User: What is the starting design, and how does it sit on its target?

The target, a DNA binding protein from Natrialba: MRVFRDGTSLELDYVDGDIDELVAELEDGPDYVQYEVCERDGRQGYVYIRGRPDEHLCRLYELLGTHSLLIDLPIRFGGGSDVTVRIVGYERGLSDAYQAFPEEIRAQTTIEQVGTYIPDAPEMQTLLTPRQREVIEAAVAVGYYATPRTATAIDVAERVGCARSTASEHLRNSEARLMTAVSASSQAE

The starting 63-residue minibinder: PIIEYELIIRKVDGSLYISLSFGGNVIFIIENDDDDDIDEILEKFLSFFFSEFTIRRIIKFLR

Folding the sequences together gives this model.
């Protein structure tokens, strides 16, 4: 529960990016929205925001709490490409909560790729451009990463419709981005 | 057992995607098309987690 007795709520943002631009929206917001920037170190910092959510959102948060789901602050605004937040709960809690969502919202929401397209980690998907992802997917499909390898960069290039040297460059660049991220993730343990 | 789900709103090649993952598995993906109606659907889905004010800030940050 994030709502106080006076009907206001508190949100915590961690921002890695242009904090001044992000908080400029708060200055143009409703009079009942207040904020404070804390622990700022260059372009990184925390923003505490106190505002008044509508009653519909409050009731939806209470519904999530009924299924023992919590929005685990802060909301992380990362580098202009991602916004992330953790949701904490029991293993089946999210499935139960989704089934309990109001029908009018479920009917208006289209879930286009459920369970049939599972990339390893969301962080890894954000590291690649759409073209790089296309090339990696083609490489996997033709067996370029198989052991023993069953395809070459030529086969990848033919599948994506580009020159071999272009496909090789995309593969190498994509591999470098992924391996660098894997190394950094291990050091963060 | 208590687990962490990760809700991610990301911009890829000018499009917005929403995914929810748990334990390294992606549970679902909602993808924003160029259509204005799809923007409304994304905002309605996000309303389960955020105020309308916060949703506008998220979308503007990612544009």
């Amino acid at each position: 529960m994030r709502v106080f007795r006076d009907g206001t709520s508190l949100e915590l943002d961690y921002v890695d990016g242009d904090i001044d631009e992000l908080v400029a929206e708060l200055e143009d917001g409703p009079d009942y929205v207040q904020y404070e920037v804390c622990e700022r170190d260059g372009r990184q910092g925390y923003v505490y925001i106190r505002g008044r959510p509508d009653e519909h959102l409050c009731r939806l948060y209470e519904l999530l709490g009924t299924h023992s789901l919590l929005i685990d602050l802060p909301i992380r605004f990362g580098g202009g490409s991602d916004v992330t937040v953790r949701i904490v709960g029991y293993e089946r809690g999210l499935s139960d909560a989704y089934q309990a969502f109001p029908e009018e919202i479920r009917a208006q929401t289209t879930i286009e790729q459920v369970g049939t397209y599972i990339p390893d980690a969301p962080e890894m998907q954000t590291l690649l451009t759409p073209r790089q992802r296309e090339v990696i997917e083609a490489a996997v499909a033709v067996g370029y990463y198989a052991t023993p390898r069953t395809a070459t960069a030529i086969d990848v290039a033919e599948r994506v419709g580009c020159a071999r040297s272009t496909a090789s460059e995309h593969l190498r660049n994509s591999e470098a981005r992924l391996m660098t991220a894997v190394s950094a993730s291990s050091q963060a343990e | 057992p208590i687990i962490e789900y990760e809700l991610i709103i990301r911009k890829v090649d000018g499009s917005l995607y929403i995914s929810l993952s748990f334990g390294g598995n992606v549970i679902f993906i909602i993808e924003n098309d160029d259509d204005d109606d799809i923007d409304e659907i994304l905002e309605k889905f996000l309303s389960f987690f955020f105020s309308e004010f916060t949703i506008r800030r998220i979308i503007k940050f990612l544009r």

Reply: Every structure and binding effect described here is inferred by computation, not observed. The binder's first strand pairs with target V83, V85, I87 and G89 through backbone hydrogen bonds. Binder F48, F49 and F50, around the end of the first helix, rest against hydrophobic target residues. From the second helix, I58 and F61 meet target F77 and V83, while R57 forms salt bridges with target E11 and D13.

User: What does D13E+F49I+L62M do? Binder loop residue D13 has no steady contact, F49 touches target I71 and I87, and L62 touches target V83.

Reply: This design ranks far worse, and the model cannot place it reliably. Losing the F49 ring may leave hydrophobic space unfilled, but the three replacements cannot be judged separately.

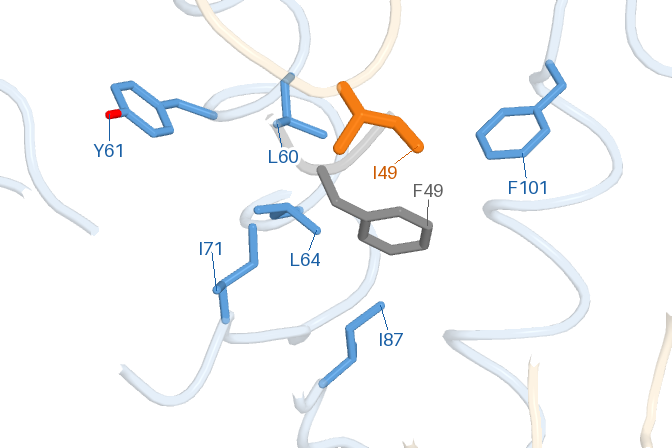
F49I near target I71, I87 and F101, with the old side chain gray, the new one orange and target residues blue. Each close-up shows one of several predicted models, with close polar atoms joined by dashes; the text counts only contacts that most of the models share.

User: And I8S+F48P+F61R? Binder I8 lies against target T84, F48 against target F101 and P102, and F61 against target F77 and V83.

Reply: It is far less likely to bind, by the model, with no dependable pose. Proline could disrupt the first helix, and arginine brings charge to a hydrophobic patch, though neither is isolated here.

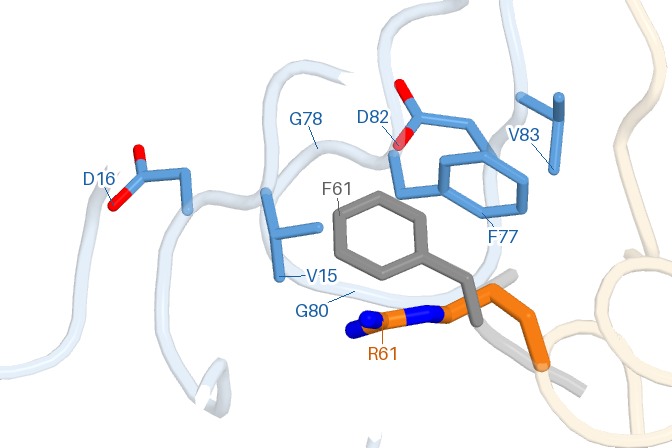
F61R with target F77, D82 and V83.

User: What about F49K alone, at the contact with target I71 and I87?

Reply: The design ranks far worse and has no clear placement. This single replacement suggests that position 49 needs a hydrophobic side chain, since burying lysine's charge is costly.

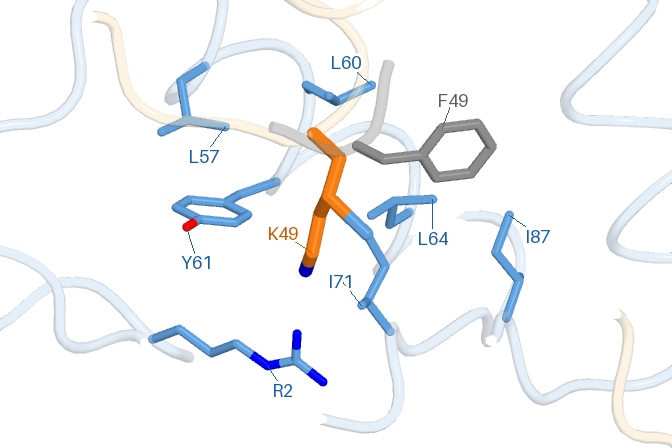
F49K with target L64, I71 and I87.

User: How does E6R+L20M+F48M fare? In the binder's strands, E6 grazes target V85 and L20 meets target L94, while helical F48 meets target F101 and P102.

Reply: The modelled interface deteriorates. R6 reaches target T84 as binder I8 loses it, M20 adds target I87, and M48 keeps the old partners. These contacts do not explain the decline, so the starting design stays.

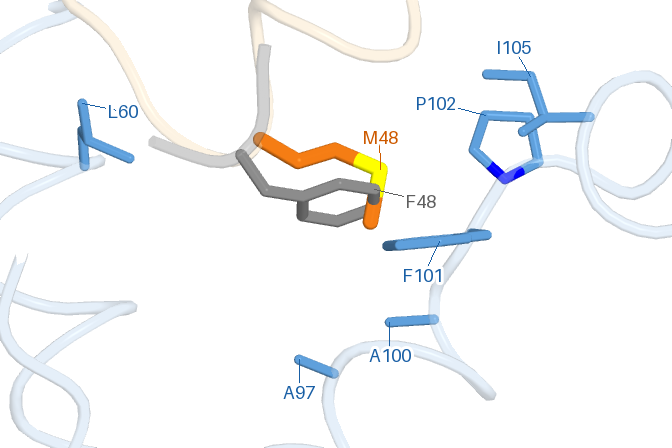
F48M with target F101, P102 and I105.

User: What happens with I2P+S51P? Both sit in binder loops, I2 against target G89 and Y90, and S51 only brushing target L57.

Reply: This ranks better and becomes the best design so far. P2 adds target V88, and P51 settles against target M1 and L57. Proline may stiffen these loops while offering a nonpolar surface, but the credit belongs to the pair.

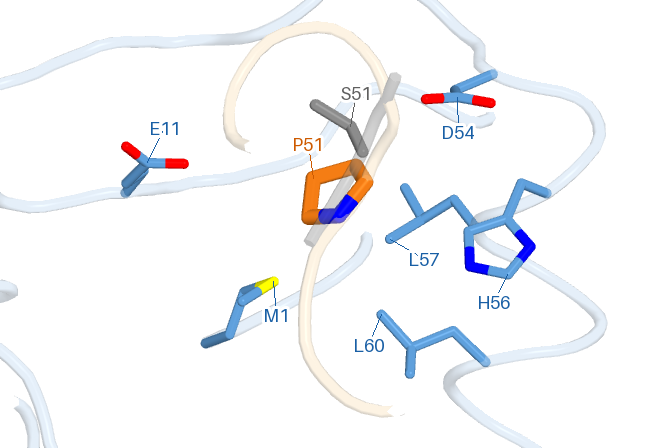
S51P with target M1, L57 and L60.

User: Building on that, what about I8Q+F28H+E52R? Binder I8 touches target T84, and third-strand F28 touches target T109 and I111. Second-helix E52 hydrogen-bonds through the backbone to target D54, despite their like charges.

Reply: The ranking is about the same, so these are not kept. Q8 hydrogen-bonds to target D82, H28 bonds to target T110 and E112, and R52 makes little contact. Binder R10 loses its salt bridge to target D82, and I29 its backbone bond to target T110, so gains and losses may cancel.

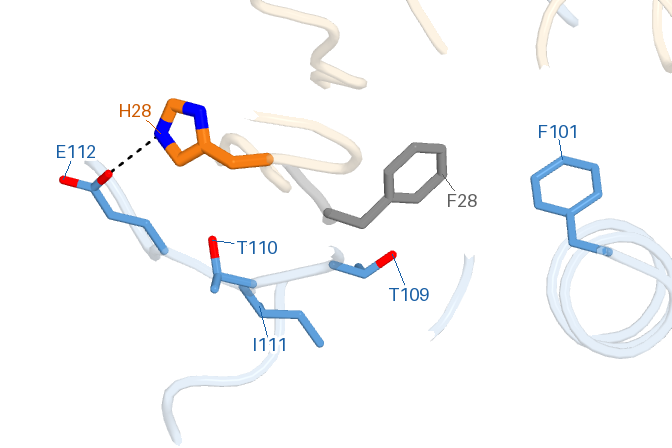
F28H with target T110, I111 and E112.

User: And P2L, where the proline touches target V88, G89 and Y90?

Reply: The modelled interface holds level, and P2 stays. Leucine meets the same residues, suggesting that this position does not specifically need proline.

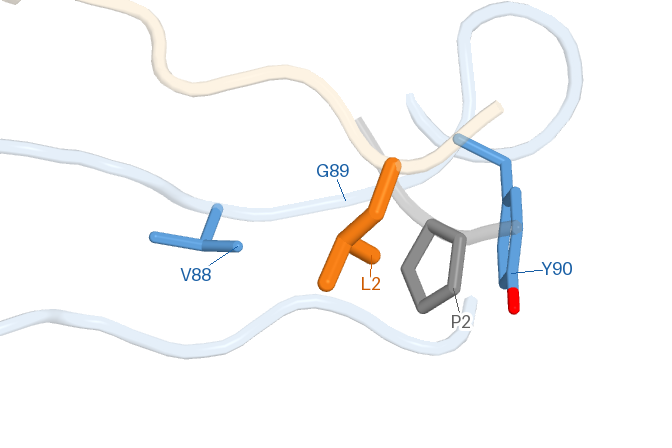
P2L with target V88, G89 and Y90.

User: What does I9T+R57L do? Binder I9 pairs its backbone with target V83, while R57 bridges to target E11 and D13 and touches target L22.

Reply: It ranks far worse, without a trustworthy pose. Leucine cannot form those salt bridges, and threonine makes the pairing strand more polar. Either or both could be responsible.

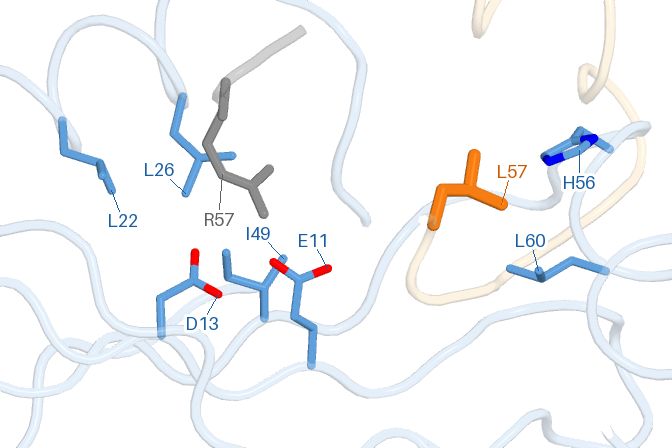
R57L laid onto the earlier design's pose, with target E11, D13 and L22.

User: What about F45K, in the first helix, where the ring rests on target F101?

Reply: By the model, binding becomes less likely. K45 turns to target I105 and Q108, hydrogen-bonding to the latter, and binder F49 loses target I71. A new polar bond apparently cannot make up for the aromatic contact.

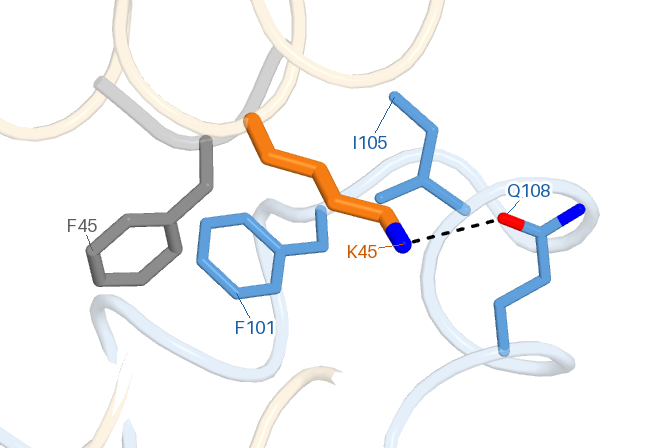
F45K with target F101, I105 and Q108.

User: And I29S? This third-strand residue has a backbone bond to target T110 and leans on target E112.

Reply: The modelled interface improves, making this the best design so far. S29 keeps the backbone bond and gives up the contact with target E112. No added contact explains the gain, though a small polar side chain may suit an acidic neighbor better.

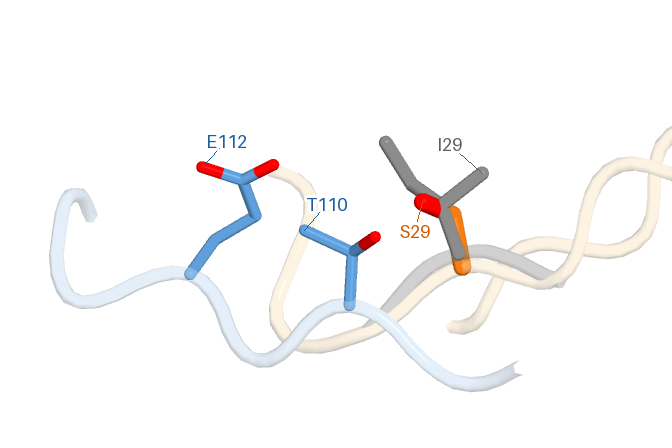
I29S with target T110 and E112, the old binder laid onto the new pose.

User: What does I27V do nearby, where the binder's backbone bonds to target E112?

Reply: The ranking hardly moves, so I27 remains. Valine preserves the bond and touches target Y117 and I118. Both side chains favor strands, which may make them interchangeable here.

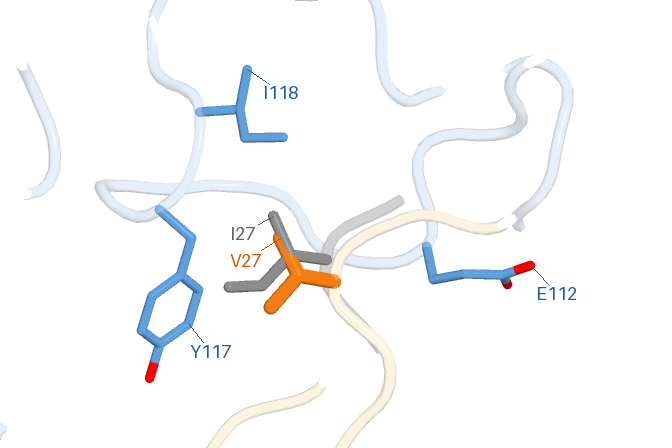
I27V with target E112, Y117 and I118.

User: How about K44N? This first-helix lysine touches target I105 and forms a salt bridge with target E104.

Reply: It is about as likely to bind, by the model, and is not carried forward. N44 retains only target I105. The salt bridge seems dispensable, although a new hydrogen bond from binder S29 to target E112 may compensate.

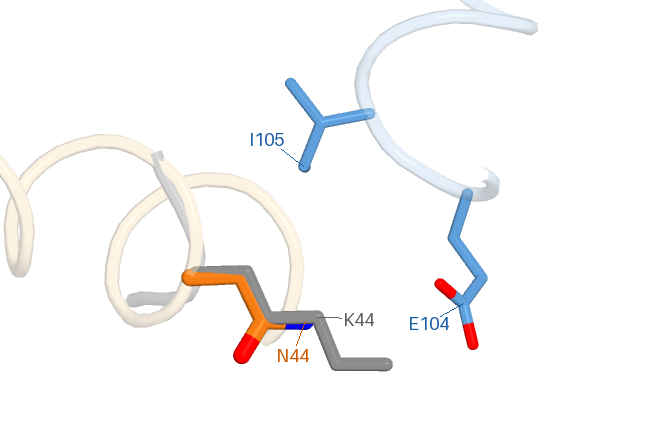
K44N with target E104 and I105.

User: What happens with E4T+F48V+F50L? Binder E4 forms a salt bridge with target R86, and F48 touches target L63, A100, F101 and P102. F50 meets target M1, I75 and V85, with a backbone bond to target H56.

Reply: This ranks better and is now the best design so far. T4 lies against target R86 and V88, V48 keeps target L63 and F101, and L50 keeps target M1 and V85. Binder I27 gains a backbone bond to target Q113. Smaller hydrophobic side chains may let the binder seat differently, and threonine suits a strand, but no replacement earns the credit alone.

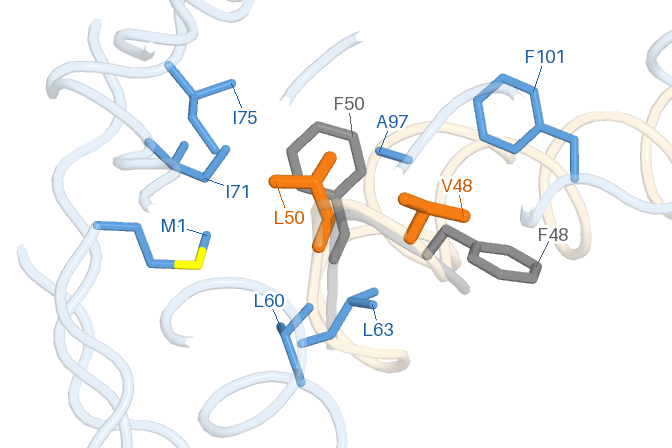
F48V+F50L with target M1, L63, I75 and F101.

User: And I8S alone, now that the isoleucine only skims target V83 and T84?

Reply: There is no real change in rank, and I8 stays. S8 just brushes target V83, so this side chain seems to matter little. That points toward F48P or F61R in the earlier combination, although the background differs.

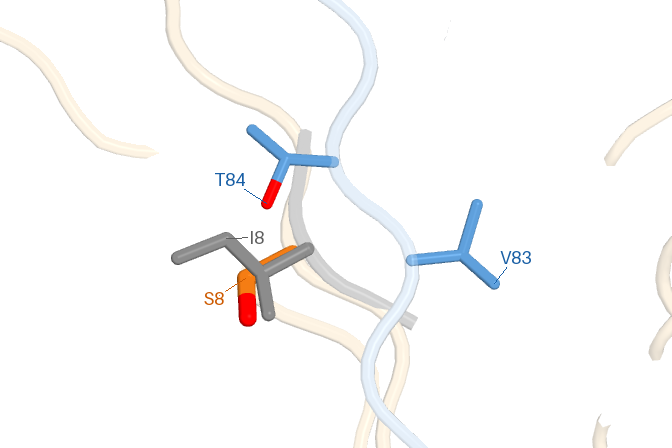
I8S with target V83 and T84.

User: What about F53Y, in the second helix, where the ring touches target D31, I49 and G51?

Reply: The design ranks about the same and is not adopted. Y53 hydrogen-bonds to target S9 and touches target L26, V33 and I49. The new bond may only repay the cost of taking the hydroxyl out of water.

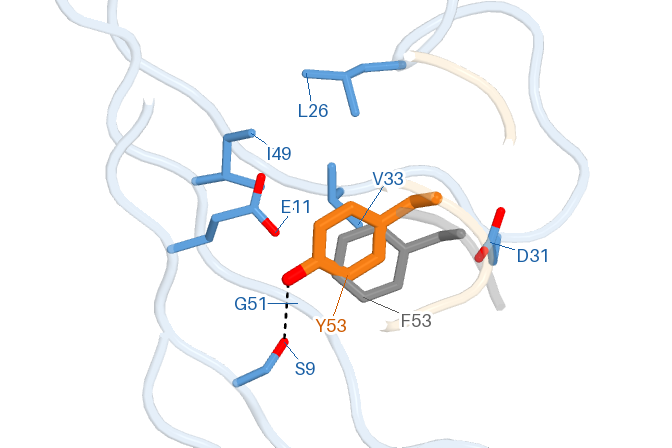
F53Y with target S9, L26, V33 and I49.

User: Which design is best overall?

Reply: The one carrying I2P+E4T+I29S+F48V+F50L+S51P, which ranks far better than the start and has a confidently predicted interface.

Its sequence: PPITYELIIRKVDGSLYISLSFGGNVIFSIENDDDDDIDEILEKFLSVFLPEFTIRRIIKFLR

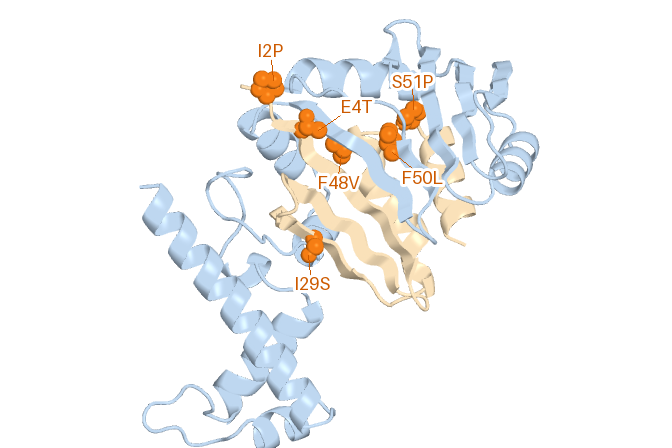
The whole final complex, with the target pale blue, the binder pale orange and side chains that differ from the start as orange spheres.

User: What does this target want from a binder?

Reply: The predictions favor backbone pairing on two fronts: binder positions 3, 5, 7 and 9 along target V83 to G89, and positions 27 and 29 along target T110 to Q113. They favor phenylalanine at binder 45 and 49, against the hydrophobic surface of target I71, I87, L94 and F101. Smaller nonpolar residues can serve at binder 48 and 50, with proline at 51 and serine at 29.

Binder R57, facing target E11 and D13, and F61, against target F77 and V83, look worth keeping, though each is replaced only in combination. Binder positions 2, 8, 27, 44 and 53 tolerate the alternatives tried. The predictions argue against lysine at 45 or 49 and, less certainly, proline at 48, and an extra hydrogen bond alone does not ensure a better design.